Designing a minibinder against the heme-degrading monooxygenase IsdG

Target, IsdG from Bacillales: MVIVQNKTLITKGNGDLLVERFNKVGQIEHAEGFLGLEVLTNMKSKEQDEIVISTRWESKDDFYLWTKSQAFRDAHSGKNKRPDYIIGNEVSFFSVDVVRMPIAQAL

Starting binder: SNSEEFLRMLVEMAEERLSPGERRELRRRMRRATEDEKFDIVMEFMRRGYGPAGVALFLLYAMQ

In silico complex, binder last:
């Protein structure tokens, strides 16, 4: 099980615009091996807003297959809405080695 | 494998925006890379071809 995080750097004060793009069910929820998506805002005040798209997958290959399938759609869609608030990003891959759950999960 | 197919796709995308010399450099670095290094190498060349904002958008759209 892996977590893939896309840390996106946004012009200050515009982080909510990216958050709103993810405030709906998308196509990724149908992907094989997809286990969840969270949108995280770094609460620390900085010169840039930082929004993390954190996805969880059964395997790293599930993420690769999904991302490949979406890349071809973008390249051929011709819908190029390039928001001017996006500065850049960094992608991090994490192995999920331990999961601990609250005791209240029991019936 | 899905990782090989994905990385090959990204190399092709980067090469669309790279000079012949940069394309040779990318291929050379990919041959020498460990599996753990390949994604970071191709993202570096994607940034050269599409810019940092362009790469960020590509990945954001793919995660929707």

All structures and binding outcomes here are computed predictions, and none has been measured in an experiment.

What does F6H+F39W+M63V do to the starting binder, our first reference? Prediction: the swaps impair binding. Binder F6 originally rests against target Y64, T67 and K68, F39 against V91 and F93, and M63 against N6, I53 and F63. The variant has no reliable placement, and with three contact sites changed, no single swap can be blamed.

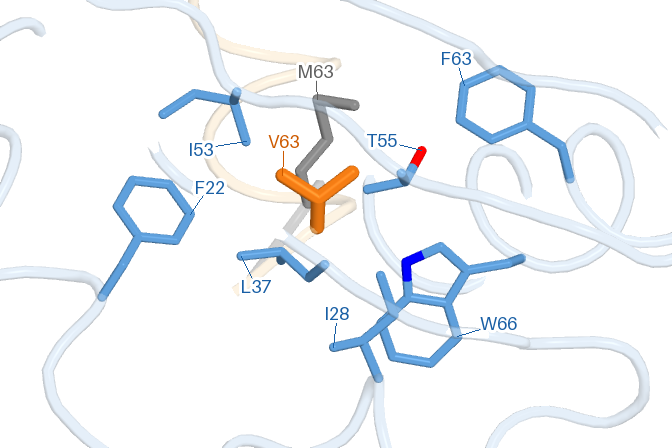
M63V near target F22, I53 and F63, with the old side chain gray, the new one orange and target residues blue. In every panel, a dashed line is a polar contact in that particular model; only those that persist from model to model count as bonds in the text.

How does A53L+L57R+M63R fare in the binder's fourth helix? Prediction: it greatly impairs binding. Binder A53 only grazes the target, while L57 lies against target R82, P83 and I86. Positive charge near R82 or at M63's largely nonpolar site may be unwelcome, but the variant's position is too uncertain to tell.

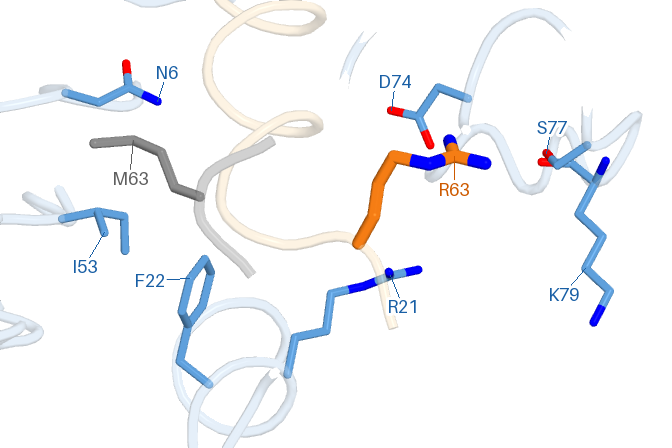
M63R laid onto the earlier design's pose, near target N6, R21, F22 and I53.

What about V55L, in the same helix? Prediction: binding is impaired. Binder V55 just brushes target N89, and the leucine variant finds no dependable pose. So faint a contact does not explain the result.

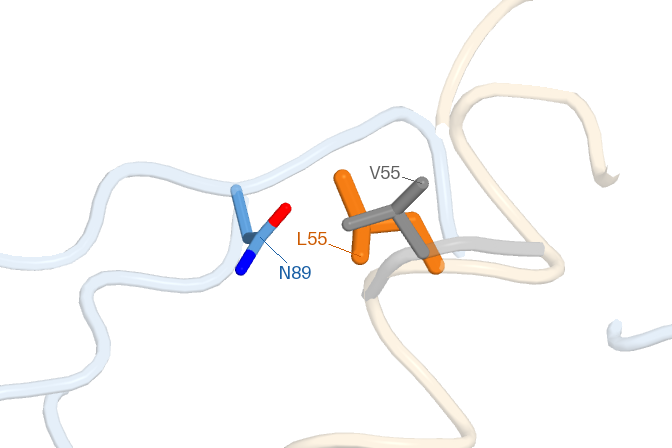
V55L beside target N89.

What happens with M13E in the first helix? Prediction: this impairs binding. Binder M13 has no consistent contact with the target, yet the variant cannot be placed with confidence. The methionine may support the binder's own fold.

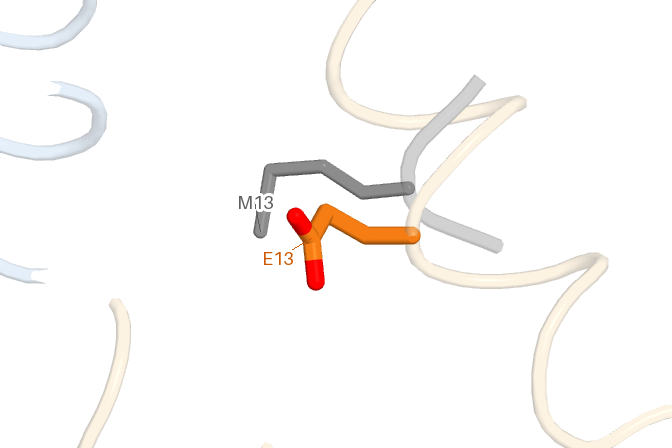
M13E, with no target residue close enough to be drawn.

How does A62Y compare? Prediction: it impairs binding. Binder A62 touches target T67 and hydrogen-bonds through its backbone to W66. A rigid ring may be awkward here, though the variant's pose is too doubtful to show it.

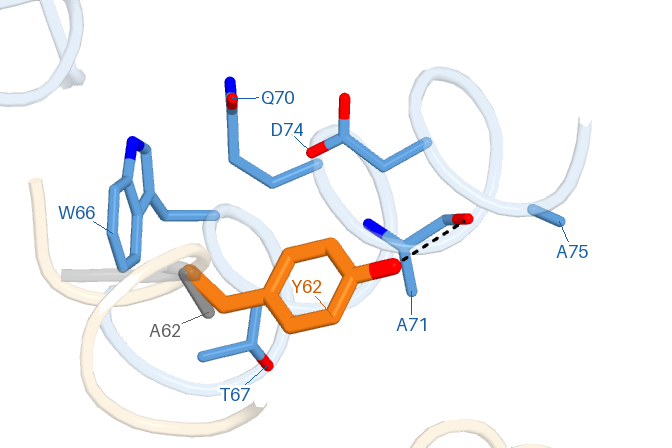
A62Y near target W66, T67, Q70 and A71.

And N2W, at the start of the first helix? Prediction: the swap impairs binding. Binder N2 sits against target D61 and L65, and with tryptophan no clear arrangement emerges. A small polar side chain may better suit this partly charged spot.

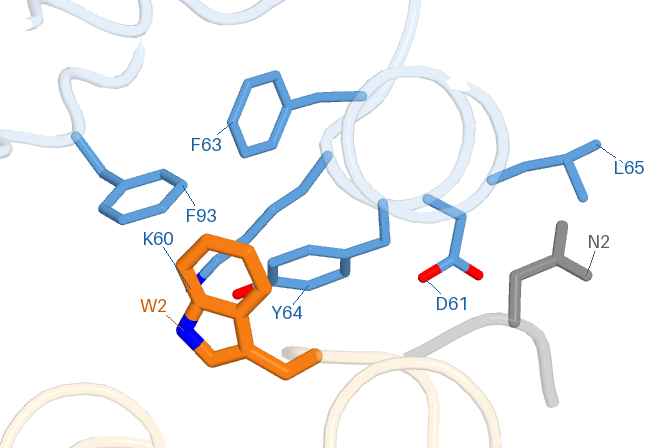
N2W laid onto the earlier design's pose, near target D61, Y64 and L65.

What comes of A56L? Prediction: binding is impaired. Binder A56 nestles against G88 and N89 on a target strand. Glycine lets a helix approach closely, so leucine may lack room, although the variant's placement is unresolved.

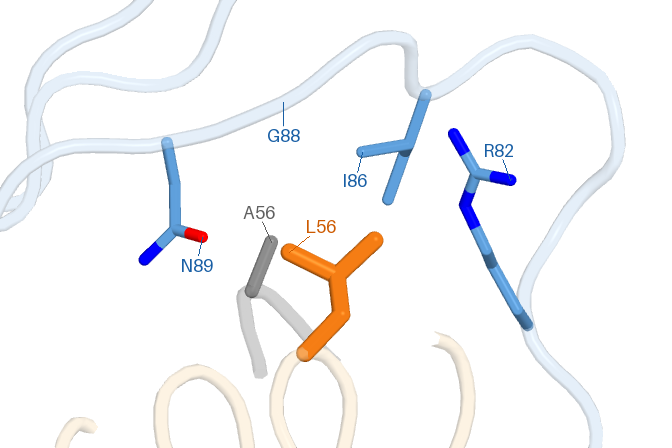
A56L near target I86, G88 and N89.

What does Y61E do? Prediction: it greatly improves binding. Binder Y61 lies against target D74, and the glutamate puts a like charge near that aspartate, which would normally repel. Binder M63 does gain contact with target F22, and the positive target R21 nearby may offset the repulsion, but the contacts explain the gain only partly. Y61E is carried into the new reference.

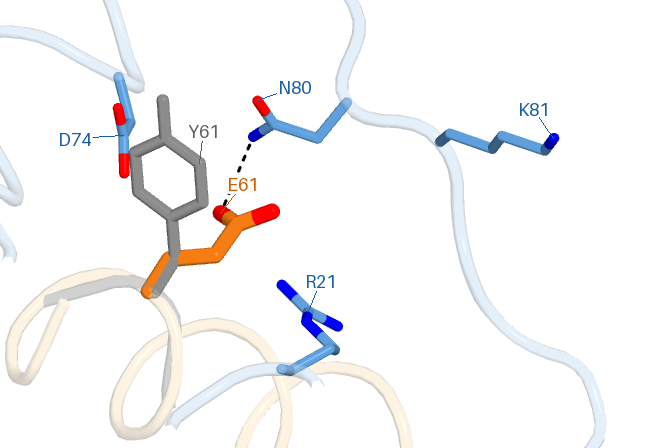
Y61E near target R21, D74 and K81.

How does V55S fare on this reference? Prediction: it impairs binding. Serine skims target N89 just as valine does. Since leucine also loses here, valine may suit the binder's own packing.

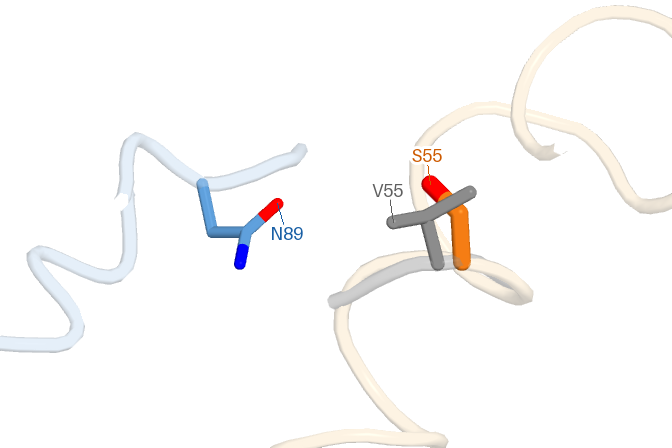
V55S beside target N89.

What is the effect of E5Q in the first helix? Prediction: binding is essentially unchanged. Binder E5 forms a salt bridge with target K68, while glutamine hydrogen-bonds to that lysine and rests against it. A neutral polar partner seems sufficient, but the reference keeps E5.

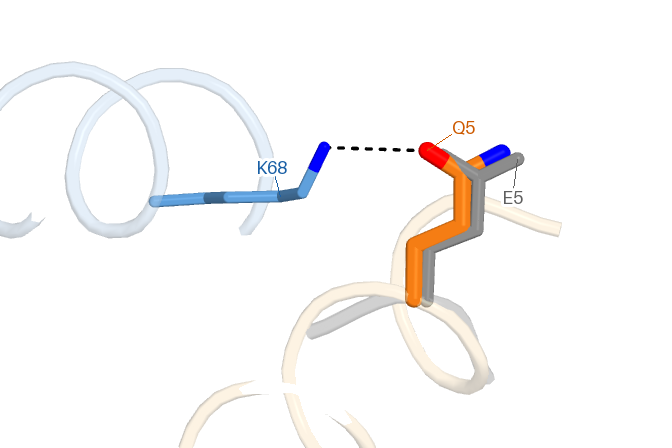
E5Q beside target K68.

What about L57K? Prediction: binding is greatly impaired. Like leucine, the lysine touches target R82 and P83, and it adds contact with I86 and a hydrogen bond to the P83 backbone. However, it brings positive charge close to R82, and binder M63 loses target F22. Repulsion probably outweighs the additions, in keeping with the earlier variant containing L57R.

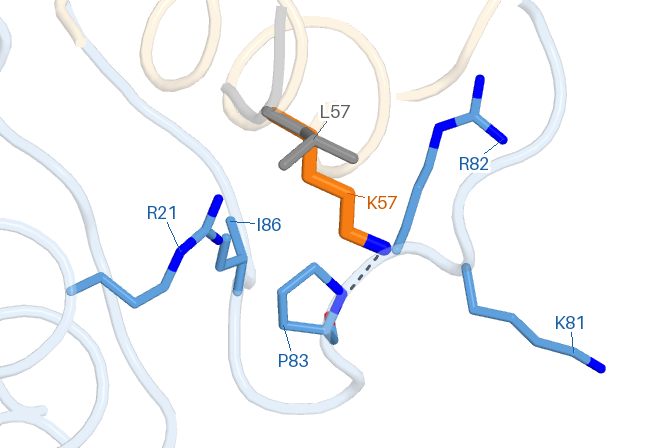
L57K near target R21, R82, P83 and I86.

How does L57I+E61Y+Q64A compare? Prediction: together they greatly impair binding, and no trustworthy pose remains. The swaps reshape the binder side chain against target R82 and P83, undo Y61E, and trim the terminal Q64, which lies on target F22. Restoring tyrosine is a likely contributor, given its earlier showing, but the effects are not separated.

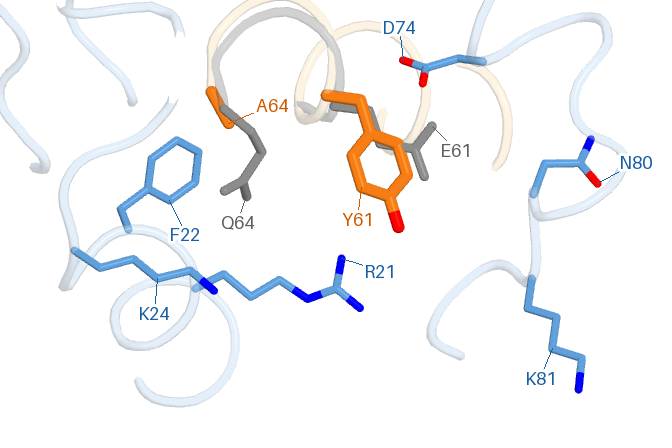
Q64A and E61Y near target R21, F22 and D74.

What does L57E do? Prediction: it leaves binding about the same. Glutamate retains leucine's contacts with target R82 and P83 and adds a salt bridge to R21, which binder Q64 now also touches and hydrogen-bonds to. This basic patch seems to tolerate negative charge much better than positive. The reference stays as it is.

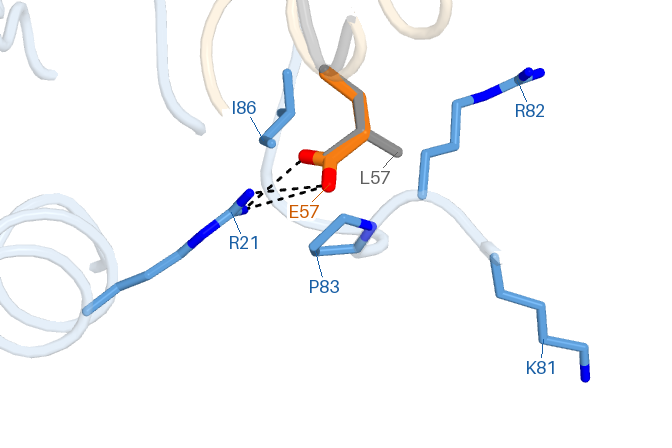
L57E near target R21, R82 and P83.

What follows from A62F? Prediction: it impairs binding. The backbone bond to target W66 survives, and the ring extends the contact from T67 to Q70 and A71. Meanwhile binder F6 and M9 lose their hold on target K68. Both aromatic residues tried here lose, perhaps because a ring displaces the binder's first helix.

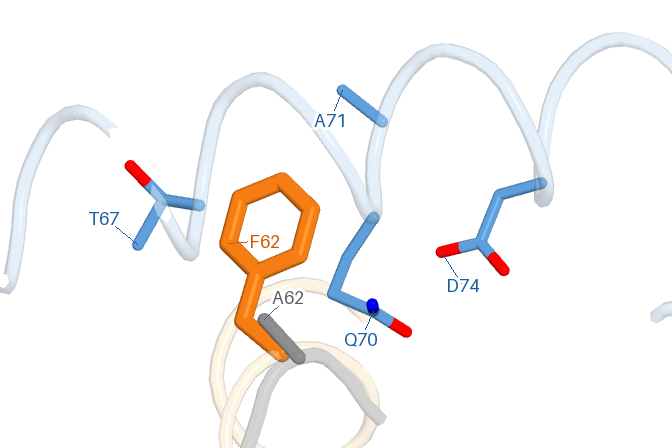
A62F near target T67, Q70 and A71.

And S3Q, in the first helix? Prediction: the swap improves binding. Both side chains rest on target Y64, and binder A62 loses contact with target T67, so the contacts offer no clear reason. Glutamine may cover the ring better or steady the helix. S3Q joins the reference.

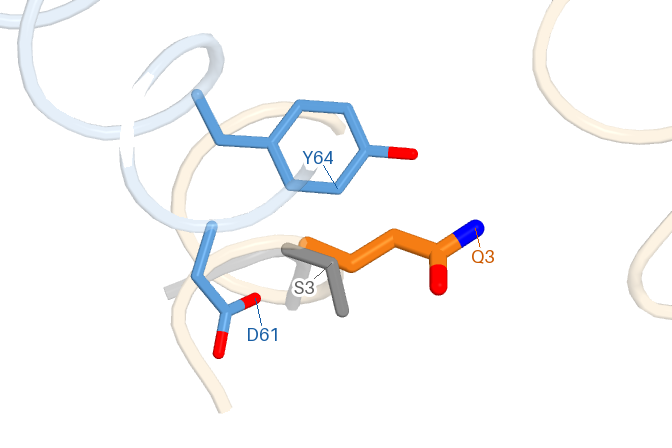
S3Q near target D61 and Y64.

What does M13E do in this setting? Prediction: it greatly impairs binding. Methionine grazes target A71, whereas glutamate grazes F72. Binder Y50 gains a backbone hydrogen bond to target R82, while binder L59 loses target V91. These distant shifts suggest that the charge disturbs how the helices sit, which would also fit its earlier loss.

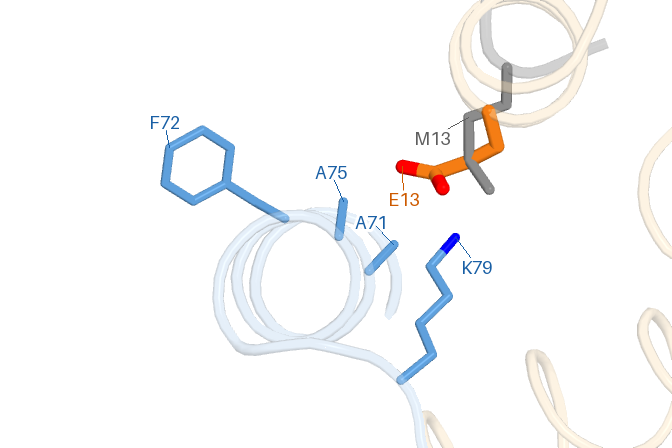
M13E near target A71 and F72.

How does L57E+L59M+A62L fare? Prediction: the combination improves binding. Binder E57 trades leucine's contacts with target R82 and P83 for a salt bridge to R21, and M59 stays on target V91. Binder L62 keeps the backbone bond to W66 and reaches T67, Q70 and A71, perhaps fitting more easily than a ring. Elsewhere, binder N2 gains contact with target Y64 and hydrogen bonds to D61 and K68, while F58 leaves A71. No swap can take sole credit, and all three enter the reference.

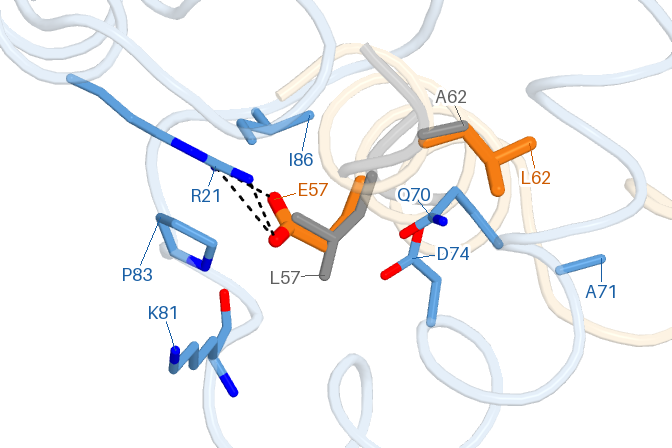
A62L and L57E near target R21, Q70, A71 and P83.

What comes of F6I+F39L+E61D? Prediction: binding is greatly impaired. Binder I6 keeps target Y64, T67 and K68 but loses A71, and L39 keeps F93 but loses Y64 and V91. Binder D61 retains the salt bridge that E61 by now makes with target R21, and sheds the like-charge contact with D74. Binder M9 also loses K68, and L62 loses T67. Reduced packing is a plausible cause, though no swap is isolated.

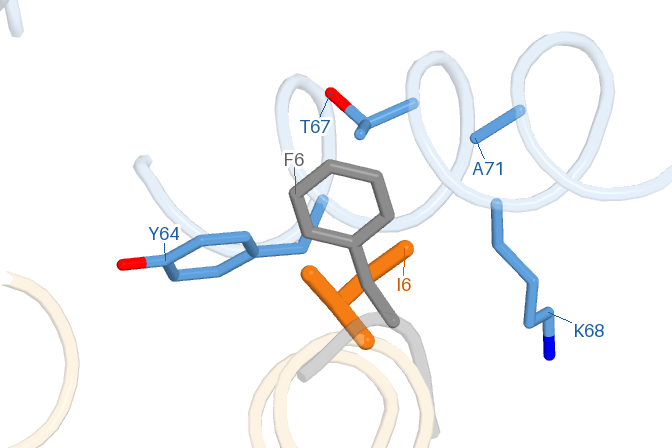
F6I near target Y64, T67, K68 and A71.

The best design overall carries S3Q+L57E+L59M+Y61E+A62L. It has a confidently modelled interface and is predicted to bind far better than the start.

Final binder: SNQEEFLRMLVEMAEERLSPGERRELRRRMRRATEDEKFDIVMEFMRRGYGPAGVAEFMLELMQ

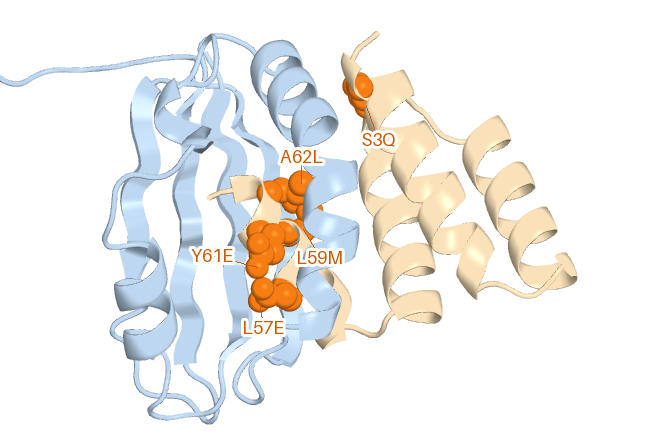
The whole final complex, with the target pale blue, the binder pale orange and side chains that differ from the start as orange spheres.

The predictions favor a binder whose first helix lies along target D61 to A71. It offers small, polar N2 for hydrogen bonds, glutamine at 3 against Y64, glutamate or glutamine at 5 for K68, and F6 and M9 for nonpolar cover. Binder F39 spans target Y64, V91 and F93. Keeping both phenylalanines looks prudent, although they are only ever swapped in groups.

In the fourth helix, the predictions favor small A56 against target G88 and N89, with nonpolar M59 on V91, L60 on L18 and F22, L62 on T67 to A71, and M63 on N6, I53 and T55. Glutamates at binder 57 and 61 pair with target R21, and the one at 61 gives the clearest single gain in predicted binding. Binder A53 and Q64 add backbone hydrogen bonds, the first to target I87 and the second to Q27 and I28.

The predictions disfavor positive charge at binder 57, aromatic rings at 2 and 62, tyrosine at 61, leucine at 56 and glutamate at 13. They also favor keeping V55, which, like M13, seems to matter despite hardly touching the target.